The target is a PqqD family protein from Bacteria candidate phyla.

Target sequence: MEESFKPRISCRFKIRQDIESWIGFFETRGVLTFNEAGAFIAGQMEGGKTIRQIGEAAKDRFPNMEDPMNEVISIAEQLKEAGLFE

Starting minibinder sequence: NPNGAFVDGIGFNPAELKREGKGMGPEEYKRVFLESFRRAVRNLLRRAREEGRMTREDVRKQFRAVIRFLRQLVDEDLQRRLWRVLDEVMAE

A model of the two together, with the target as the first chain:
């Protein structure tokens, strides 16, 4: 996936925090669960940030994350395969 | 890696179950719903064990969130039975 790509998650998909867990629901795919870092990364996919910019945000927010760019690309590819991008 | 990021599809779709439940009696629908939920918990526990990205407590926390989300979609009886099923599967 290109670092210049600007992912945008469907407005029909909302991620909700419940205590120490994060979930999303999309009618054709059902329930998705995230950890805190995954939910943060997905929450950046509003169409205004490139993969590179999201990786920078993830590194700032989660400084112990070993490979923020790889984590962002992994999340983005999974959400793309699930059909959640606009 | 516990410091990484992840997303996971848990194979549980309440909208699909509602569509499939048309023409079922209420108890039959609830049994189908509960069996789908049970299978989803078992599958996520199995993957957590095999992949090592989640603990059993992480799985429990995630399904607690799912049940709380479902409060908007199911009646009080099904809600109580969902909690019971979660406890049963976690005790296996």
């Amino acid at each position: 996936m290109e670092e210049s790509f600007k992912p945008r998650i469907s407005c029909r998909f909302k991620i909700r925090q419940d205590i120490e867990s994060w979930i999303g629901f999309f009618e054709t795919r059902g329930v998705l669960t995230f950890n805190e870092a995954g939910a943060f990364i997905a929450g950046q996919m509003e169409g205004g940030k490139t993969i590179r910019q999201i990786g920078e945000a993830a590194k700032d927010r989660f400084p112990n994350m070993e490979d923020p760019m790889n984590e962002v690309i992994s999340i983005a590819e999974q959400l793309k395969e699930a059909g959640l991008f606009e | 890696n516990p410091n990484g990021a992840f997303v996971d599809g848990i194979g549980f779709n309440p909208a699909e179950l509602k569509r499939e439940g048309k023409g079922m009696g209420p108890e039959e629908y609830k049994r189908v719903f509960l069996e789908s939920f049970r299978r989803a918990v078992r599958n996520l526990l199995r993957r957590a064990r095999e992949e090592g990205r989640m603990t059993r407590e992480d799985v429990r926390k995630q399904f607690r969130a799912v049940i709380r989300f479902l409060r908007q979609l199911v009646d009080e009886d099904l809600q109580r039975r969902l909690w019971r099923v979660l406890d049963e599967v976690m005790a296996e």

All structures and binding outcomes here are computed predictions, not measurements.

## Design 1: A65H

Q: Would the A65H design bind the target more weakly than the parent sequence, or more strongly?

A: Far more weakly, the prediction says. Ala65, in the binder's third helix, rests against target Asp18, and with histidine there the binder cannot be placed reliably. The ring may be too large for the space, and alanine stays.

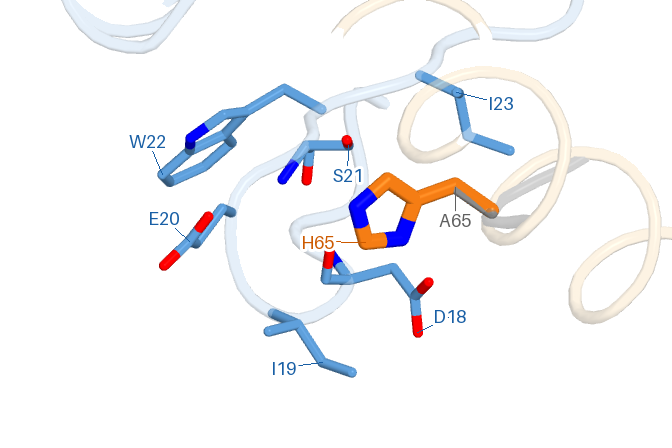
A65H laid onto the parent's pose, with the old side chain gray, the new one orange, and target Asp18 through Ile23 blue. Each close-up shows one of several predicted models, with close polar atoms joined by dashes; the text counts only contacts that most of the models share.

## Design 2: F69E

Q: Does F69E damage the interface?

A: Yes, predicted binding suffers badly. Binder Phe69, also in the third helix, lies against target Arg16, Ile23 and Phe25, while the glutamate design has no dependable bound structure. A charge probably suits this largely hydrophobic patch poorly, even with an arginine nearby. The change is dropped.

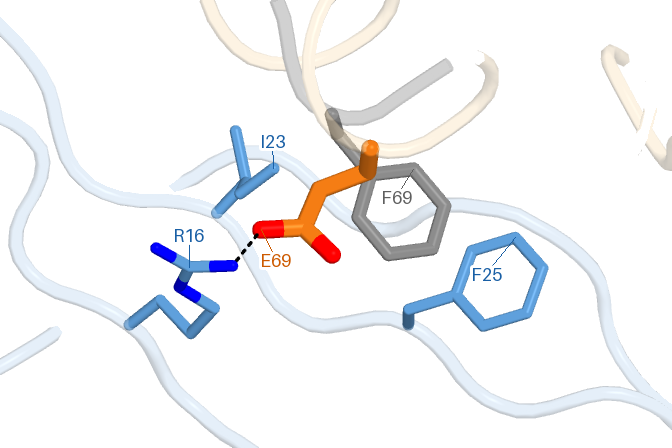
F69E with target Arg16, Ile23 and Phe25.

## Design 3: F6P

Q: If F6P were the only difference from the parent sequence, would binding remain the same?

A: No, it is expected to fall sharply. Phe6, in the binder's first strand, touches target Asn35 and hydrogen-bonds to it through the backbone. Proline lacks an amide hydrogen and fits strands poorly, which may explain why no convincing complex emerges. The parent stands.

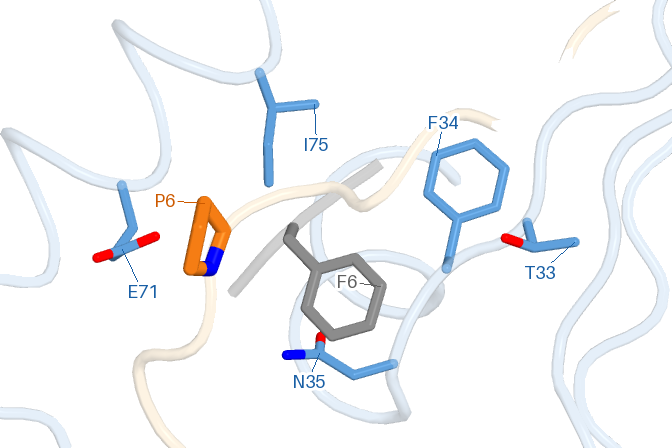
F6P with target Thr33, Phe34 and Asn35.

## Design 4: G9R

Q: Does G9R improve binding, or is it a liability?

A: It is a predicted liability and is not kept. Gly9, in the binder's strand, only grazes target Val31 and Leu32, whereas arginine leans on Leu32 and Ala82. The added contact does not help, perhaps because a long, charged side chain sits awkwardly against these nonpolar residues.

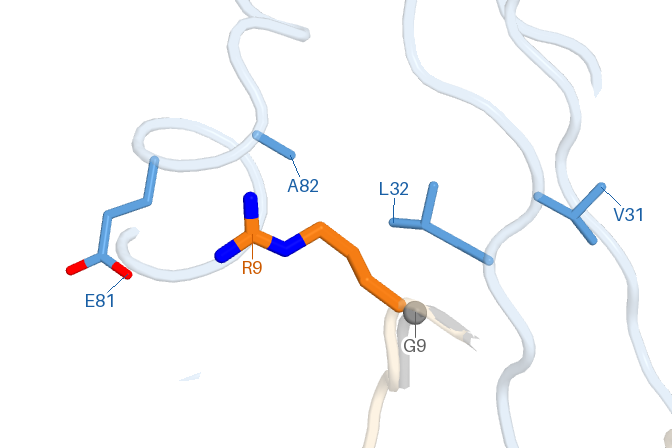
G9R with target Val31, Leu32, Glu81 and Ala82.

## Design 5: G4A

Q: How does binding shift, if at all, with G4A?

A: Modelled binding shifts downward, so glycine stays. Either residue in this binder loop makes a backbone hydrogen bond to target Asn35. The design even gains contacts, between binder Pro14 and target Val31 and between binder Arg64 and target Glu20. These do not explain the loss, though the loop may need glycine's flexibility.

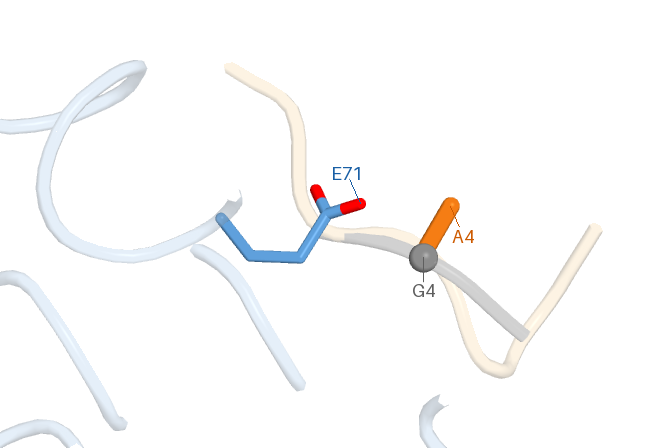
G4A with target Glu71.

## Design 6: L73F

Q: Does the L73F design lose or gain affinity relative to the parent sequence?

A: It gains predicted affinity, and L73F is carried forward. Neither residue at this position in the binder's third helix touches the target consistently in this comparison, so the contacts offer no explanation. The larger ring might help support the binder's own fold.

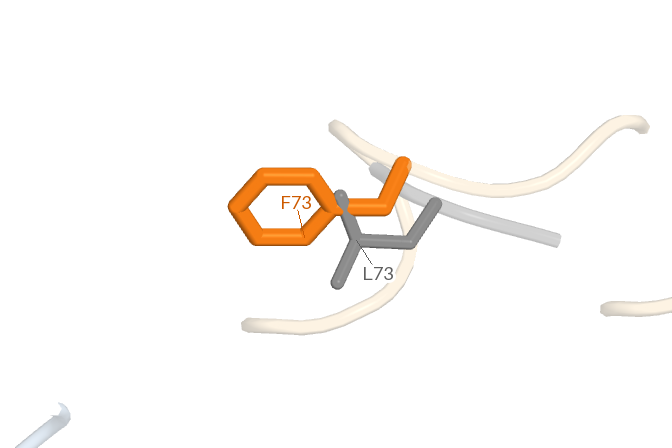
L73F, with no target residue close enough to be drawn.

## Design 7: F6W

Q: Would the F6W design bind more weakly than the parent sequence, or more strongly?

A: More strongly, by prediction, and F6W joins the parent sequence. Binder Trp6 keeps the backbone hydrogen bonds to target Asn35 and the packing against Phe34 and Asn35, and it also reaches Thr33. Binder Lys61 meanwhile loses its packing against target Glu20. Whether the ring's wider reach causes the gain is uncertain.

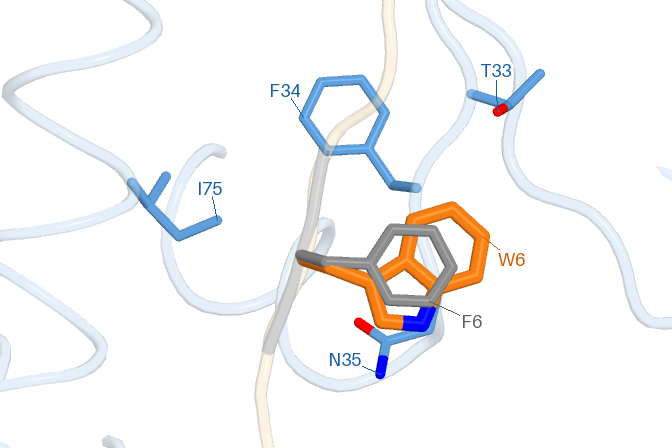
F6W with target Thr33, Phe34, Asn35 and Ile75.

## Design 8: G9Q

Q: Does G9Q harm the interface between binder and target?

A: No, it is expected to benefit binding, and it is kept. Where glycine hardly met the target, binder Gln9 lies against target Arg29 and Leu32. The gain comes despite lost packing from binder Trp6 to target Thr33 and Phe34, and from binder Gln62 to Thr33. Glutamine may cover the leucine while offering a neutral, polar tip to the charged residues nearby.

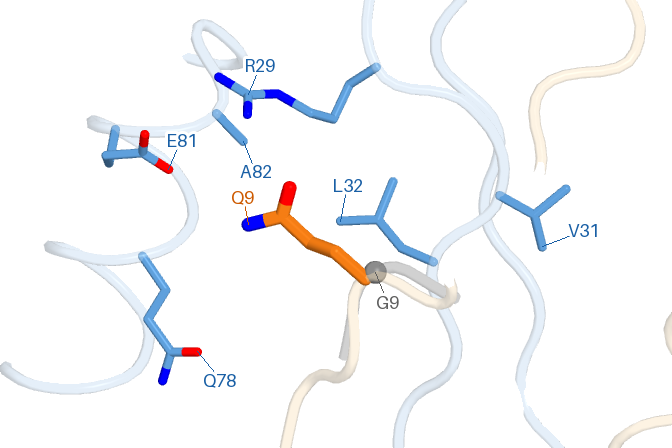
G9Q with target Arg29, Leu32, Glu81 and Ala82.

## Design 9: F69G

Q: With F69G as the only difference from the parent sequence, would binding stay the same?

A: No, computed binding drops steeply. In this parent, binder Phe69 covers target Ile23, Phe25 and Val31, but glycine merely brushes Phe25. Binder Phe73, which now reaches target Phe25, loses that contact too. New contacts elsewhere apparently cannot make up for uncovering the hydrophobic patch, and the change is discarded.

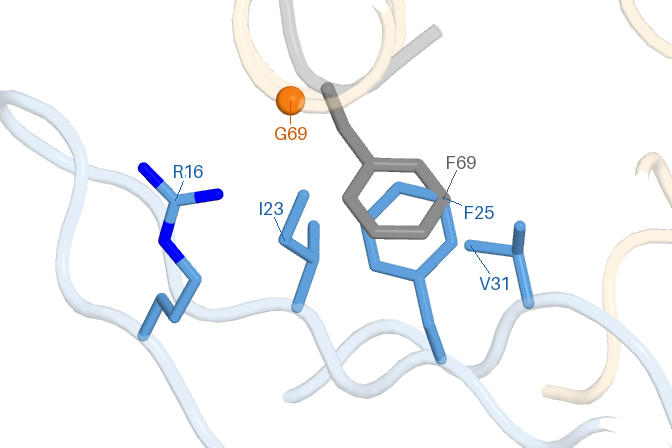
F69G with target Ile23, Phe25 and Val31.

## Design 10: F69M

Q: Is F69M an improvement or a liability?

A: It is a liability in the prediction, so phenylalanine remains. Binder Met69 holds on to target Ile23 but gives up Phe25 and Val31. Binder Ala15 and Phe73 also lose contacts, while Trp6 and Gln62 regain some. Hydrophobicity alone seems insufficient, as a flexible chain covers less of the patch than a flat ring.

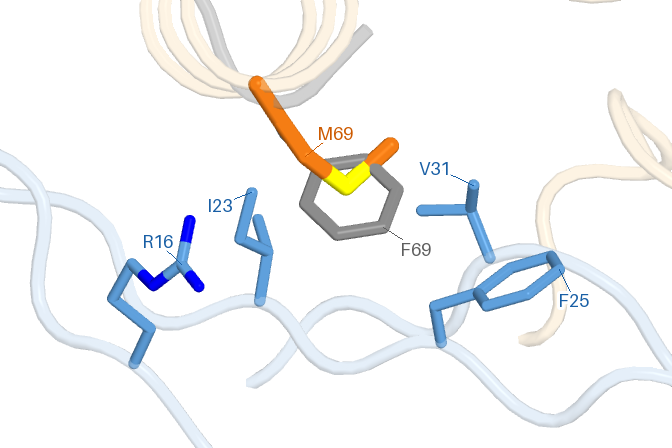
F69M with target Ile23, Phe25 and Val31.

## Design 11: K61R

Q: Which way does binding move, if at all, with K61R?

A: Predicted binding hardly moves, and the parent is retained. Arg61, in the binder's third helix, preserves lysine's salt bridge to target Glu20 and adds packing against it, while binder Gln62 settles against target Thr33. These additions appear to count for little.

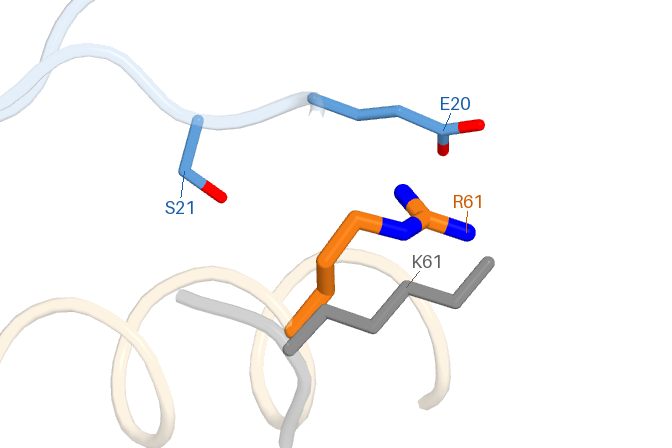
K61R with target Glu20 and Ser21.

## Design 12: Q9L

Q: Does Q9L lose or gain affinity relative to the parent sequence?

A: It loses modelled affinity, so glutamine stays. Binder Leu9 still meets target Arg29 and Leu32 and adds Ala82, while binder Trp6 and Lys61 gain contacts. Both leucine and arginine here press on target Ala82, and both fall behind their parents. Crowding that spot, or lacking a neutral polar tip, may be the cost.

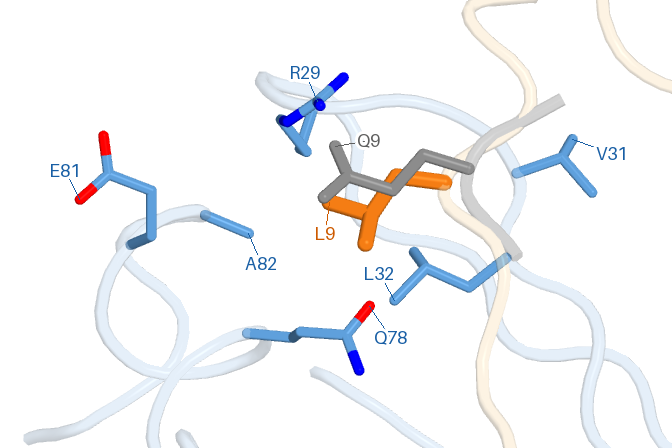
Q9L with target Arg29, Leu32, Glu81 and Ala82.

## Design 13: I10L

Q: Would I10L make binding weaker or stronger than in the parent sequence?

A: Stronger, according to the prediction, and the change is carried forward. In the loop after the binder's strand, Leu10 keeps isoleucine's backbone hydrogen bond and packing with target Val31 and also reaches Thr33. Moving the branch point farther from the backbone probably fits the side chain better across the target strand.

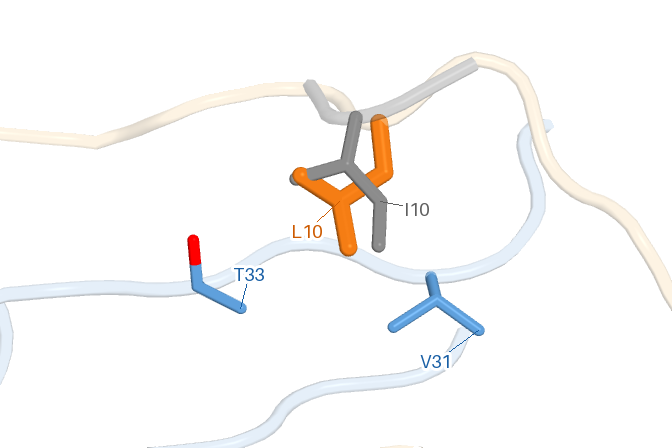
I10L with target Val31 and Thr33.

## Design 14: W6S

Q: Does W6S damage the interface?

A: No, binding is expected to hold, though the parent keeps tryptophan. Binder Ser6 loses the packing against target Asn35 but retains the backbone hydrogen bonds, and binder Arg68 gains packing against target Asp18. Together with the proline result, this suggests that backbone pairing matters more here than side-chain size.

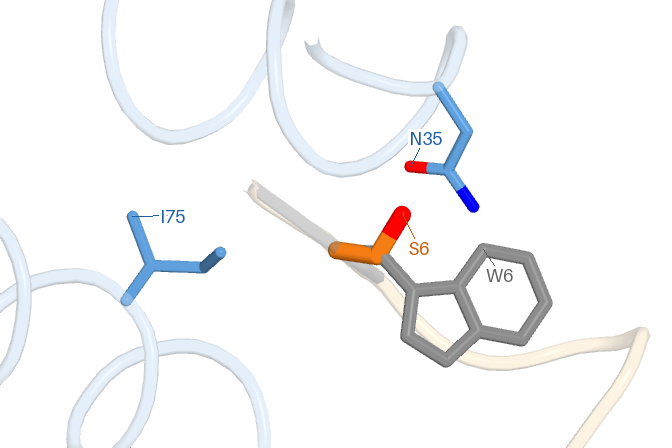
W6S with target Asn35 and Ile75.

## Design 15: K61H

Q: If only K61H set the design apart from the parent sequence, would binding remain the same?

A: Yes, computed binding is about the same, and lysine stays. The salt bridge from binder Lys61 to target Glu20 disappears, and histidine only skims target Ser21. That bridge therefore seems dispensable, as charge pairs exposed to water often are.

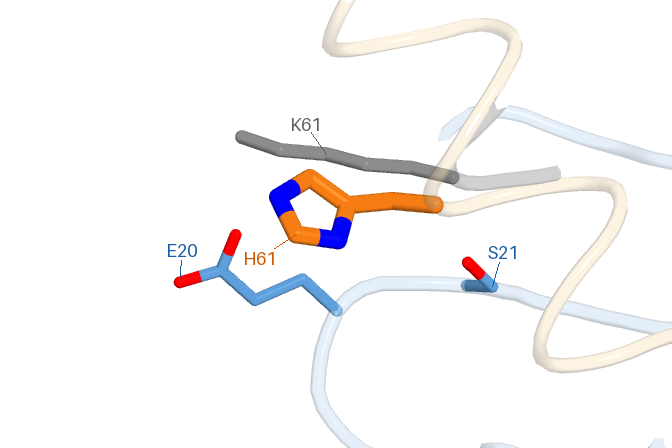
K61H with target Glu20 and Ser21.

## Design 16: D8S

Q: Does D8S help binding or hinder it?

A: Neither; it is predicted to be neutral and is not adopted. Aspartate and serine at this position in the binder's strand make the same backbone hydrogen bond with target Thr33. The main chain seems to do the work, with no need for a negative charge.

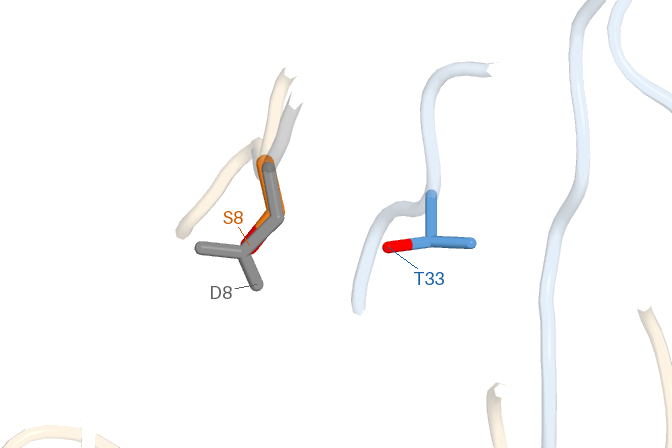
D8S with target Thr33.

## Design 17: F69Y

Q: How does binding shift, if at all, with F69Y?

A: It shifts downward in the prediction, and the change is dropped. Binder Phe69 touches target Ile23 and Phe25 in this parent, but tyrosine keeps only Phe25. The added hydroxyl may displace the ring, since a polar group is costly to bury against hydrophobic side chains.

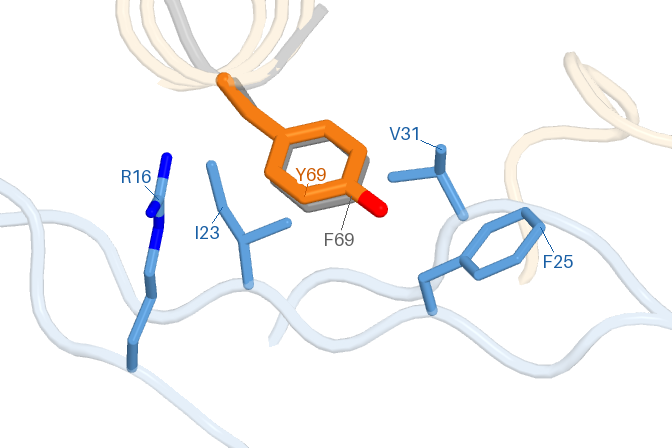
F69Y with target Arg16, Ile23, Phe25 and Val31.

## Design 18: N13Y

Q: Is affinity lost or gained with N13Y?

A: Predicted affinity is lost, so asparagine remains. Asn13, in a binder loop, hydrogen-bonds to the backbone of target Glu27 and rests on Gly30. Tyrosine lies against target Arg29 and Gly30 but forfeits that bond. The extra surface is probably a poor trade for a well-placed polar contact.

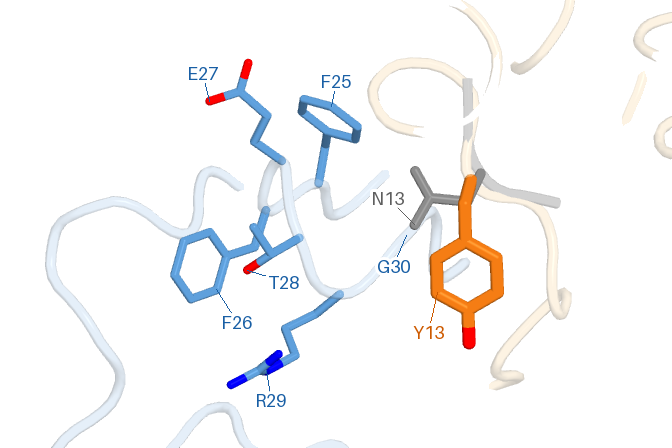
N13Y with target Phe25 through Gly30.

## Design 19: A5V

Q: Would the A5V design bind more weakly than the parent sequence, or more strongly?

A: Much more weakly, as modelled, and alanine stays. Ala5, in the loop before the binder's strand, nestles against target Ala37 and Ile75, and its backbone hydrogen-bonds to Glu71. Valine adds packing with target Ile41, Met65 and Glu71 but loses that bond, and binder Asn3 loses touch with target Asn64. The branched side chain likely overfills the pocket and shifts the loop.

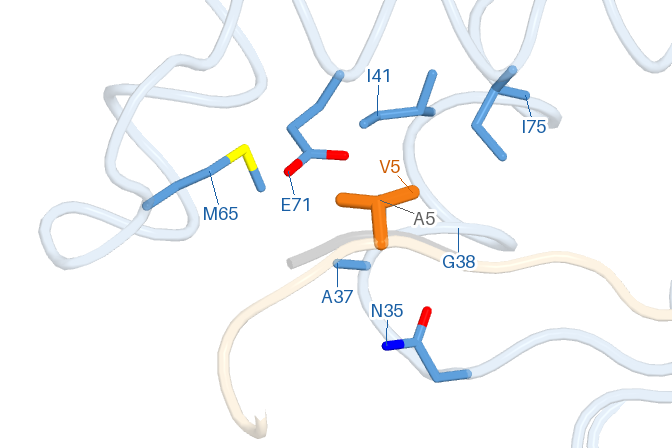
A5V with target Ala37, Ile41, Met65, Glu71 and Ile75.

## What the predictions favor

The best design carries F6W, G9Q, I10L and L73F. It is predicted to bind far better than the starting sequence, with a confidently modelled interface.

Final sequence: NPNGAWVDQLGFNPAELKREGKGMGPEEYKRVFLESFRRAVRNLLRRAREEGRMTREDVRKQFRAVIRFLRQFVDEDLQRRLWRVLDEVMAE

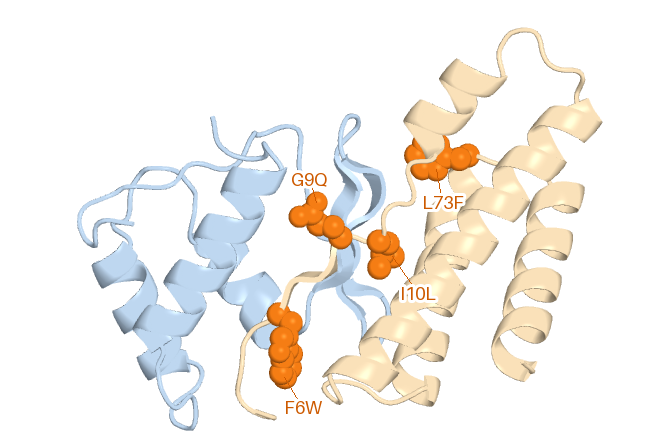
The final complex, with the target pale blue, the binder pale orange and the changed side chains as orange spheres.

The predictions favor a binder that pairs with the target's backbone from Val31 to Asn35, using binder positions 6, 8, 10 and 12. Position 6 accepts tryptophan or serine but not proline, and position 8 accepts aspartate or serine. Just before the strand, small residues fare best: glycine at 4 and alanine at 5.

Binder Val7, never varied, sits against target Leu32, Phe34, Ile75 and Gln78. Binder position 9 favors glutamine, which hydrogen-bonds to target Glu81 in the final model, over glycine, arginine or leucine. Leucine at 10 spans target Val31 and Thr33, and asparagine at 13 supplies a bond to the backbone of target Glu27.

On the binder's third helix, the predictions favor phenylalanine at 69 to cover target Ile23 and Phe25, phenylalanine over leucine at 73, and little bulk at 65, while the salt bridge from 61 appears optional. The main things to avoid are crowding the small positions, disrupting the backbone pairing and replacing binder Phe69, even when a change adds contacts elsewhere.